Mutating a minibinder against a Niabella DinB superfamily protein

A tryptophan stands out at this site on the target, a DinB superfamily protein from Niabella. It sits on a helix, near a proline-rich loop and the end of the chain. The binder is a helical miniprotein of 89 residues.

Target sequence: MKRTELIAQHLIEVHEGNNWTSVAIADTISDIGWSEAFAPVPFSPNTIALLLGHIAYWNRIVAERGRGITPVIAGHNGFEVPEAGTGSWEKLKEVLFRSARELAEVIRQFDEAKLEMPVLPEHSSAYKNFQGQVEHAHYHLGQIVMIKKYLRSAG

Starting binder sequence: SMEDLYKELKKIAADPSYTAIEVAQKAIQIALDNFKDDELAKDEDFLKAFNKLARAFGNVMKKPDDKKKQRELRQAAVEVVEALVKIRQ

Backbone model:
């Protein structure tokens, strides 16, 4: 199996399930309502919604890099989401999973011979960018799990 | 009753032994413990109050010593619970 397929598979698995940790974004958020997703907590400037938006943002940034496009990194760094309201949580989840599938396809189509080369001039390797986003999604998933536990244990 | 929770929240919001963050967390917990997302999502007054609370919360996090922002957060917490009382009427 090609390294590009293995990385793309790992990216889908952190989002949708069946990864080594047994923890994935889809299962974690499946029983989260919008009121929990947008609830602020005292130990982090980030809500669950902001963390999902950030993961989706970086899925898109890394996909653009994989296409050879230099994206402008916004000052908010992907920590910007619509306010809580009708459908905003459902839309955010849709954007997240679509962004993951789009990045996975970019990774699958990437020339494996170029994986160890810079993804763009003066950037780290394509491998580090693609696998790094898998690691980055796991990192923020851990934060989502902790916020979820806090909101449910405070009651 | 929701009216009892509202009166309790108003007392806590005026009590300087509670931080503005603590008051806001209590208001959030009242919503989470007593209401389903369906009830909250269709009430425009609650949505406005909730979003106002979230903004005020973030403002206090950025400038924890700002007394005006602390007072705004305490008031936003009261308004969230006031909106919850109206849903149950």
């Amino acid at each position: 199996m090609k390294r590009t397929e293995l990385i793309a598979q790992h990216l889908i698995e952190v989002h949708e399930g069946n990864n080594w940790t047994s923890v994935a974004i889809a299962d974690t958020i499946s029983d989260i309502g919008w009121s929990e997703a947008f609830a602020p907590v005292p130990f982090s400037p980030n809500t669950i919604a902001l963390l999902l938006g950030h993961i989706a943002y970086w899925n898109r940034i890394v996909a653009e890099r994989g296409r050879g496009i230099t994206p402008v990194i916004a000052g908010h760094n992907g920590f910007e989401v619509p306010e809580a309201g009708t459908g905003s949580w459902e839309k955010l989840k849709e954007v997240l999973f679509r962004s993951a599938r789009e990045l996975a396809e970019v990774i699958r189509q990437f020339d494996e011979a170029k994986l160890e080369m810079p993804v763009l001039p003066e950037h780290s390797s394509a491998y580090k960018n693609f696998q790094g986003q898998v690691e980055h999604a796991h990192y923020h998933l851990g934060q989502i799990v902790m916020i979820k536990k806090y909101l449910r244990s405070a009651g | 009753s929701m009216e009892d929770l509202y009166k309790e929240l108003k007392k806590i919001a005026a009590d300087p032994s509670y931080t503005a963050i603590e008051v806001a967390q209590k208001a959030i917990q009242i919503a989470l413990d007593n209401f389903k997302d369906d009830e909250l999502a269709k009430d425009e007054d609650f949505l406005k109050a909730f979003n106002k609370l979230a903004r005020a919360f973030g403002n206090v996090m950025k400038k924890p010593d700002d007394k005006k922002k602390q007072r705004e957060l305490r008031q936003a917490a009261v308004e969230v619970v006031e909106a919850l009382v109206k849903i149950r009427q």

All structures and effects described here are predictions from a structural model, likely but not verified by experiment. Each round mutates the working design, meaning the best binder so far.

1. D33N changes an aspartate on binder helix 2 that only grazes target Gly155. The interface is predicted to be more stable, and the mutation is kept. Asn33 is just as peripheral, but binder Gln29 gains a hydrogen bond to the backbone of target Leu151. Removing a negative charge near the target's C-terminus may be what helps.

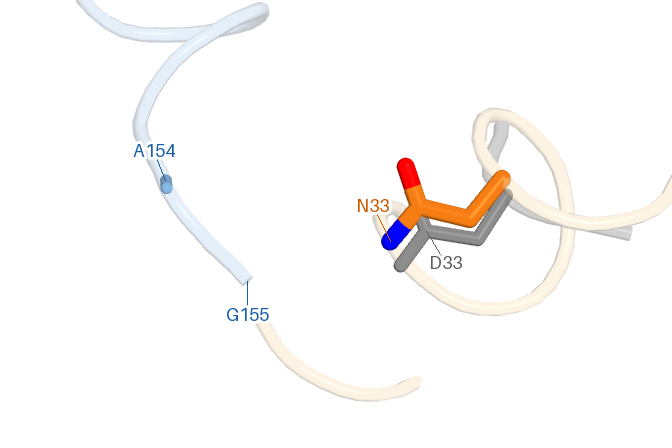
D33N beside target Ala154 and Gly155, with the old side chain in gray, the new one in orange and target residues in blue. Each close-up shows one of several predicted models, with close polar atoms joined by dashes; the discussion ignores those that don't recur across predictions.

2. D37K/F46Q/L47R alters three residues on helices 3 and 4 that touch target Trp34, with Asp37 also hydrogen bonding to that residue and to target Ser35. Versus the working design, this variant is predicted to bind far more weakly and is dropped. Lys37 loses the hydrogen bonds and Gln46 loses steady contact, though Arg47 still reaches the tryptophan. Disrupting this cluster probably explains the loss, but no single mutation can be blamed.

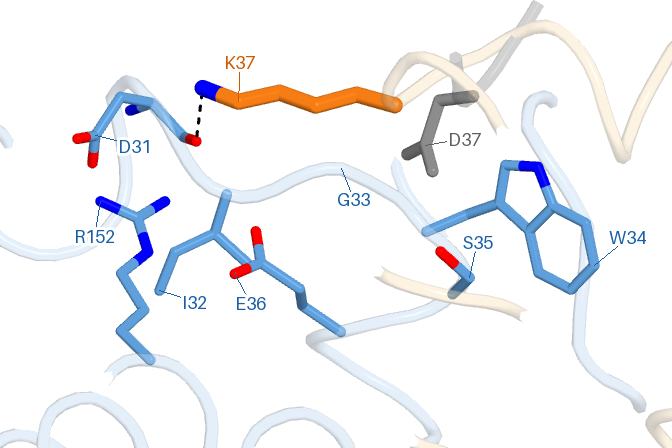
D37K near target Gly33, Trp34, Ser35 and Glu36.

3. A31M enlarges a helix 2 alanine that has no lasting contact with the target. The change seems to help in the model and is carried forward. Met31 just brushes target Ser35, and binder Gln29 loses its new hydrogen bond, so the contacts offer little explanation.

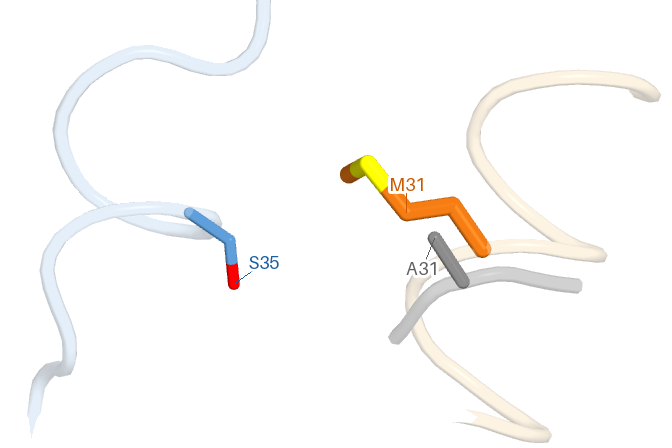
A31M beside target Ser35.

4. D37Y replaces only the helix 3 aspartate, which hydrogen bonds to the backbone of target Trp34 and Ser35 and to the serine's hydroxyl. The modelled interface is far less stable, so Asp37 stays. Tyr37 preserves the packing and a bond made by its own backbone, but none of the side-chain bonds. A small carboxylate appears well suited to capping the start of this target helix.

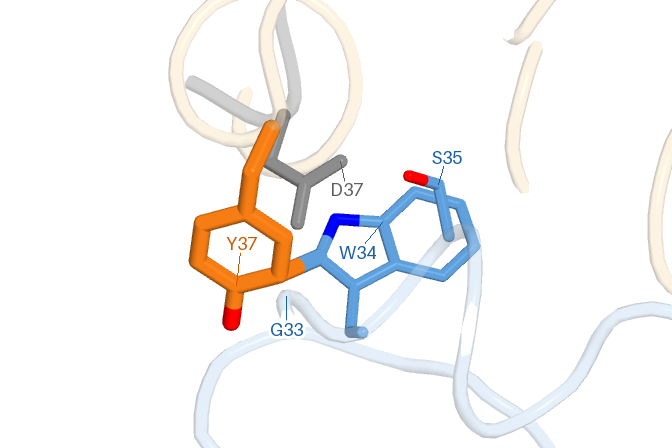
D37Y with target Gly33, Trp34 and Ser35.

5. I21W/Q29T/F57M changes Ile21, which grazes target Pro42, Gln29, which rests on target Ala154 and Gly155, and Phe57, which covers target Pro40, Val41 and Pro42. The variant is expected to bind far more weakly than the working design and is discarded. The model cannot place it reliably on the target, leaving no contacts to interpret.

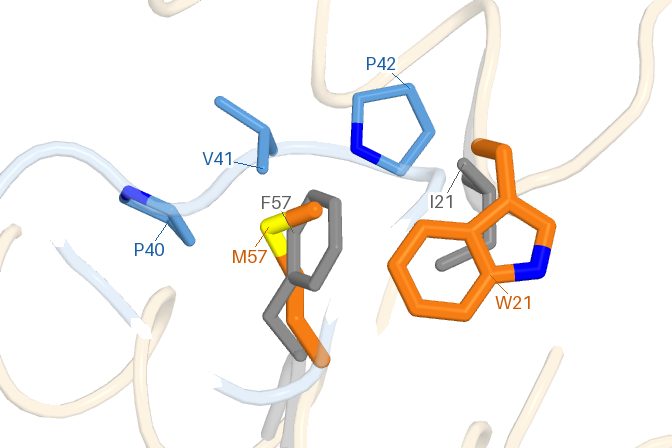
F57M and I21W with target Pro40, Val41 and Pro42.

6. I28Q/F57V changes Ile28 on helix 2 and Phe57 on helix 4, both lying against target Pro40. The change seems to hurt predicted binding badly and is rejected. Again no dependable binding arrangement emerges. Making one side chain polar and shrinking the other may remove too much hydrophobic cover from the proline-rich loop.

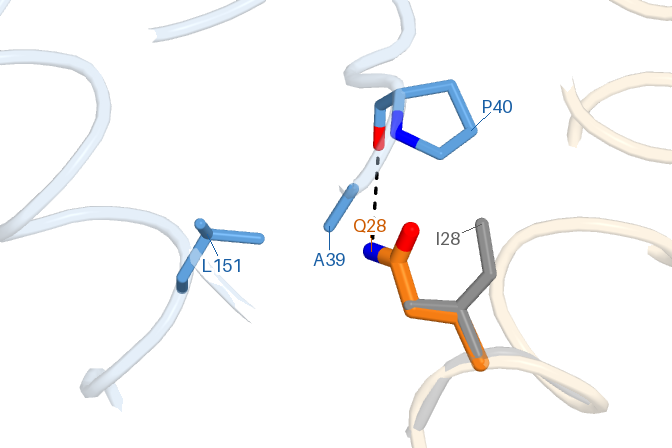
I28Q with target Ala39, Pro40 and Leu151.

7. Q25R/N51M/F57M replaces the loop-covering Phe57 along with Gln25 and Asn51, which hydrogen bond to target Tyr150 and the backbone of target Ala84, respectively. The computed interface is less stable, and the variant is set aside. Arg25 bonds to target Tyr150 and Ser153, and Met57 still covers the loop, but Met51 loses contact and binder Asp37 gives up two hydrogen bonds. These losses plausibly outweigh the gains.

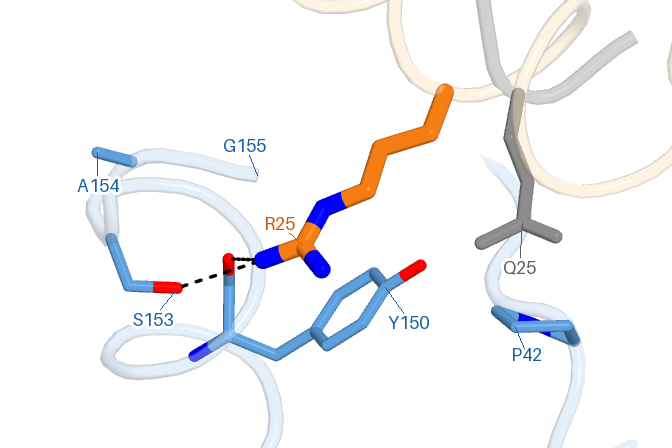
Q25R near target Pro42, Tyr150, Ser153 and Gly155.

8. Q25M changes only the helix 2 glutamine that touches target Pro42 and bonds to target Tyr150. The variant is predicted to be about as good a binder as the working design, which stays unchanged. Met25 lies against both residues, so nonpolar contact may compensate for the missing hydrogen bond.

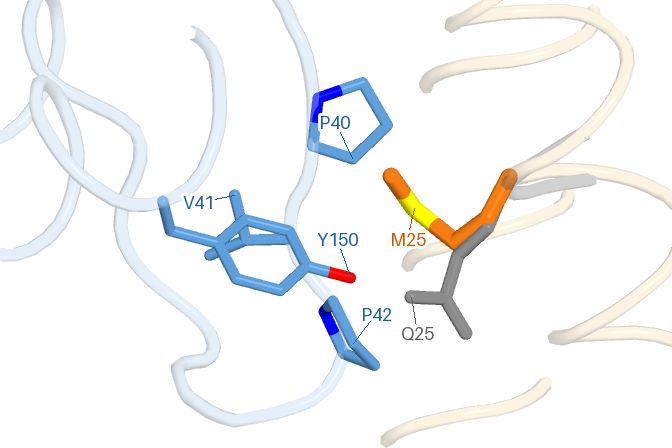
Q25M with target Pro40, Val41, Pro42 and Tyr150.

9. Q25W/Q29Y/L47E alters that same glutamine, Gln29 at the target's C-terminus, and Leu47, which meets target Trp34 and Gly85. In the model the change seems to hurt, and it is not kept. Trp25 reaches target Leu151 and Tyr29 bonds to the backbone of target Ala154, while Glu47 retains only the tryptophan contact. A charge beside that ring may be costly, though this round does not isolate it.

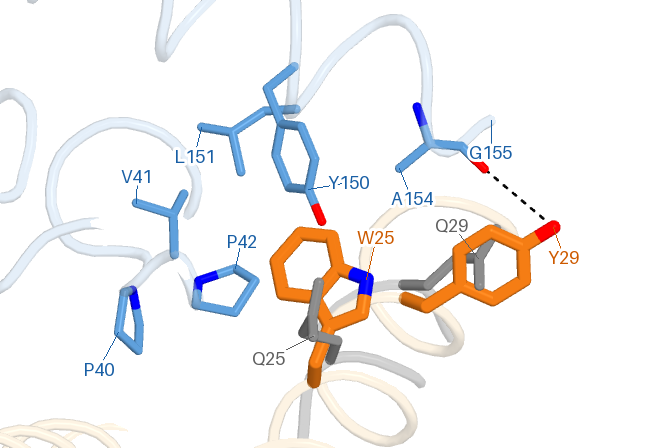
Q25W and Q29Y near target Pro42, Tyr150, Leu151 and Ala154.

10. Q29R/D43S changes Gln29, resting on target Ala154 and Gly155, and Asp43, a binder loop residue with no regular target partner. The interface is predicted to be more stable, and both mutations join the working design. Arg29 hydrogen bonds to the backbone of target Tyr150, Leu151 and Ser153 and to the serine's side chain, while Ser43 stays out of contact. Arginine suits the exposed carbonyls at a helix end and is the likelier contributor, but neither mutation is tested alone.

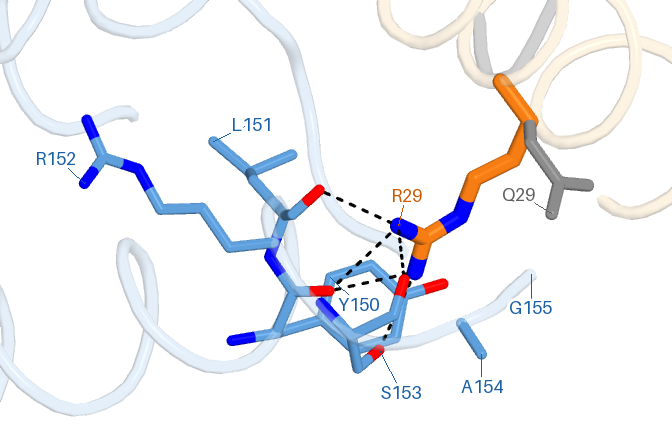
Q29R alongside target Tyr150 through Gly155.

11. F57Y adds a hydroxyl to the binder ring covering target Pro40, Val41 and Pro42. Versus the working design, the variant is expected to bind about equally well and is not adopted. Tyr57 bonds to the backbone of target Val41, while binder Met61 loses target Pro42. Gains and losses may cancel.

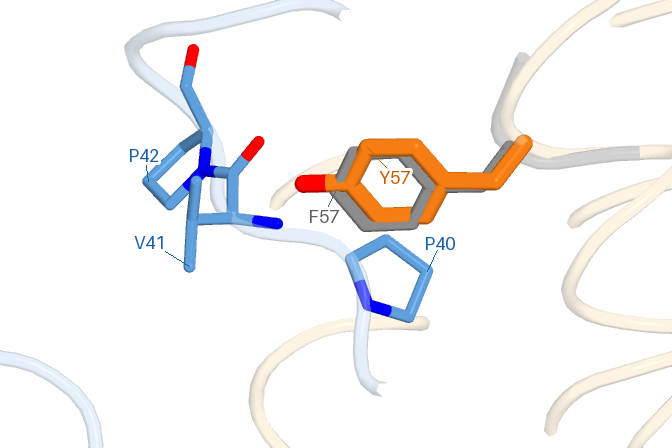
F57Y with target Pro40, Val41 and Pro42.

12. L53K replaces a helix 4 leucine that makes no consistent target contact. The change seems to hurt greatly in the model, so Leu53 remains. Lys53 only skims target Pro40, and binder Phe57 and Met61 both lose target Pro42. The charge may disturb the binder's own packing or the nonpolar face it offers the loop.

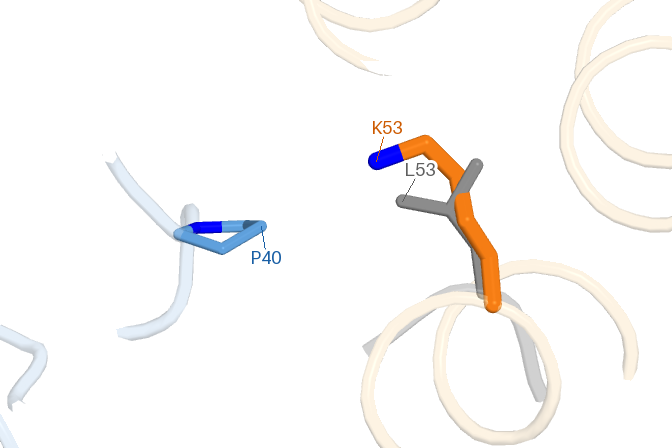
L53K beside target Pro40.

13. L40F enlarges a helix 3 leucine that sits against target Trp34. The modelled interface is less stable, and the mutation is dropped. Phe40 touches target Trp34 and Ser35, but the backbone of binder Asp37 loses its bond to the tryptophan. The ring may crowd this corner.

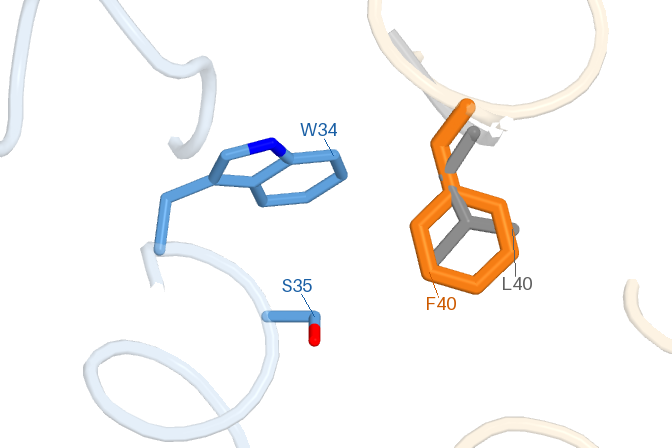
L40F with target Trp34 and Ser35.

14. M2I/M31R changes Met2 on helix 1, outside the interface, and Met31, which now leans on target Ser35. The variant is predicted to be a much weaker binder than the working design and is rejected. Arg31 hydrogen bonds to the serine, but binder Arg29 loses a bond to target Leu151 and its packing against target Tyr150. Repulsion between the nearby arginines is possible, although Ile2 could also contribute.

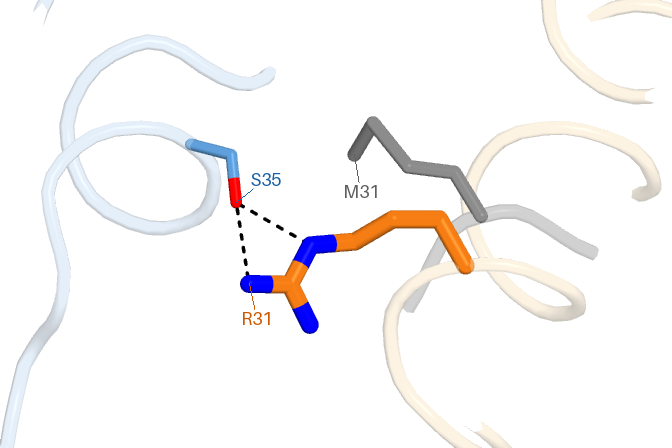
M31R beside target Ser35.

15. L40R puts a charge in place of the helix 3 leucine touching target Trp34. The change seems to hurt predicted binding, and Leu40 stays. Arg40 makes only glancing contact with target Trp34 and Ser35. Together with round 13, this suggests that the position prefers a medium-sized aliphatic side chain.

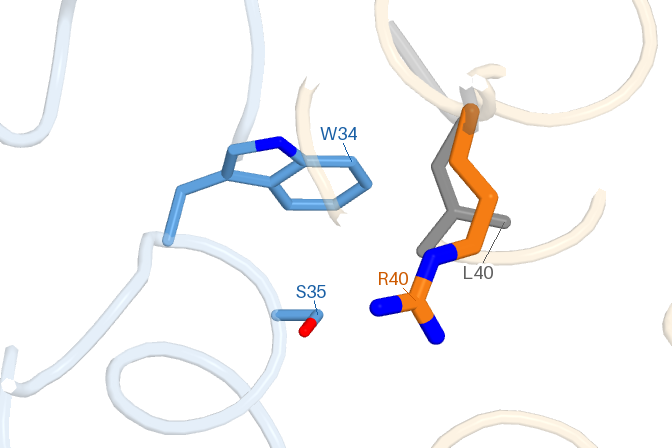
L40R with target Trp34 and Ser35.

16. A41K/A54I/F57Y changes Ala41, which touches target Trp34, Ala54, which grazes target Pro40, and the loop-covering Phe57. The computed interface is more stable, and all three mutations are kept. Ile54 fits against target Phe38 and Pro40, Tyr57 again bonds to the backbone of target Val41, and Lys41 makes little contact. Since F57Y alone is about neutral, the added hydrophobic bulk of Ile54 is a plausible but unproven cause.

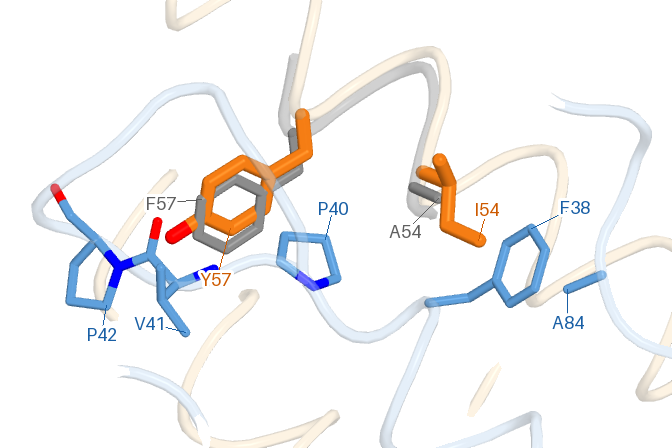
F57Y and A54I with target Phe38, Pro40, Val41, Pro42 and Ala84.

The best design overall carries Q29R/A31M/D33N/A41K/D43S/A54I/F57Y. It is predicted to bind far better than the starting design, with a confidently modelled interface.

Final binder sequence: SMEDLYKELKKIAADPSYTAIEVAQKAIRIMLNNFKDDELKKSEDFLKAFNKLIRAYGNVMKKPDDKKKQRELRQAAVEVVEALVKIRQ

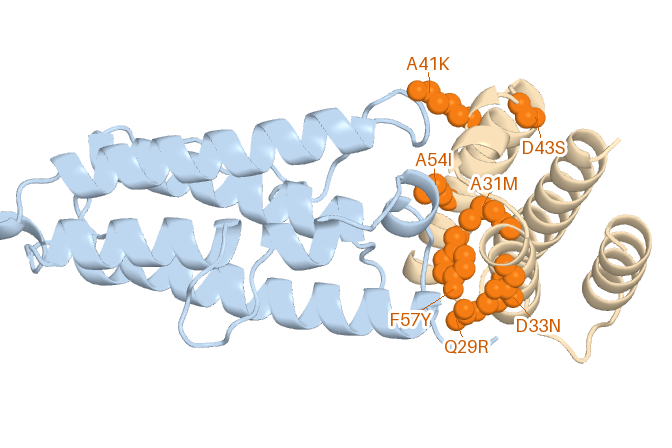
The final complex, with the target in pale blue, the binder in pale orange and the side chains that differ from the start as orange spheres.

The predictions favor a binder that holds three parts of this target. Around target Trp34, they favor hydrophobic binder residues Leu40, Phe46, Leu47 and Phe50, with Asp37 capping the target helix and Asn51 and Arg55 engaging target Ala84 and Glu83 nearby. Over the proline-rich loop, they favor a nonpolar binder face of Ile28, Leu53 and probably Ile54, with phenylalanine or tyrosine at position 57. At the target's C-terminus, they appear to favor binder Arg29 bonding to the backbone and an uncharged residue at position 33, while position 25 accepts glutamine or methionine. They argue against replacing Asp37, putting an aromatic ring or a positive charge at position 40, or placing lysine at position 53, even though the leucine there starts outside the interface.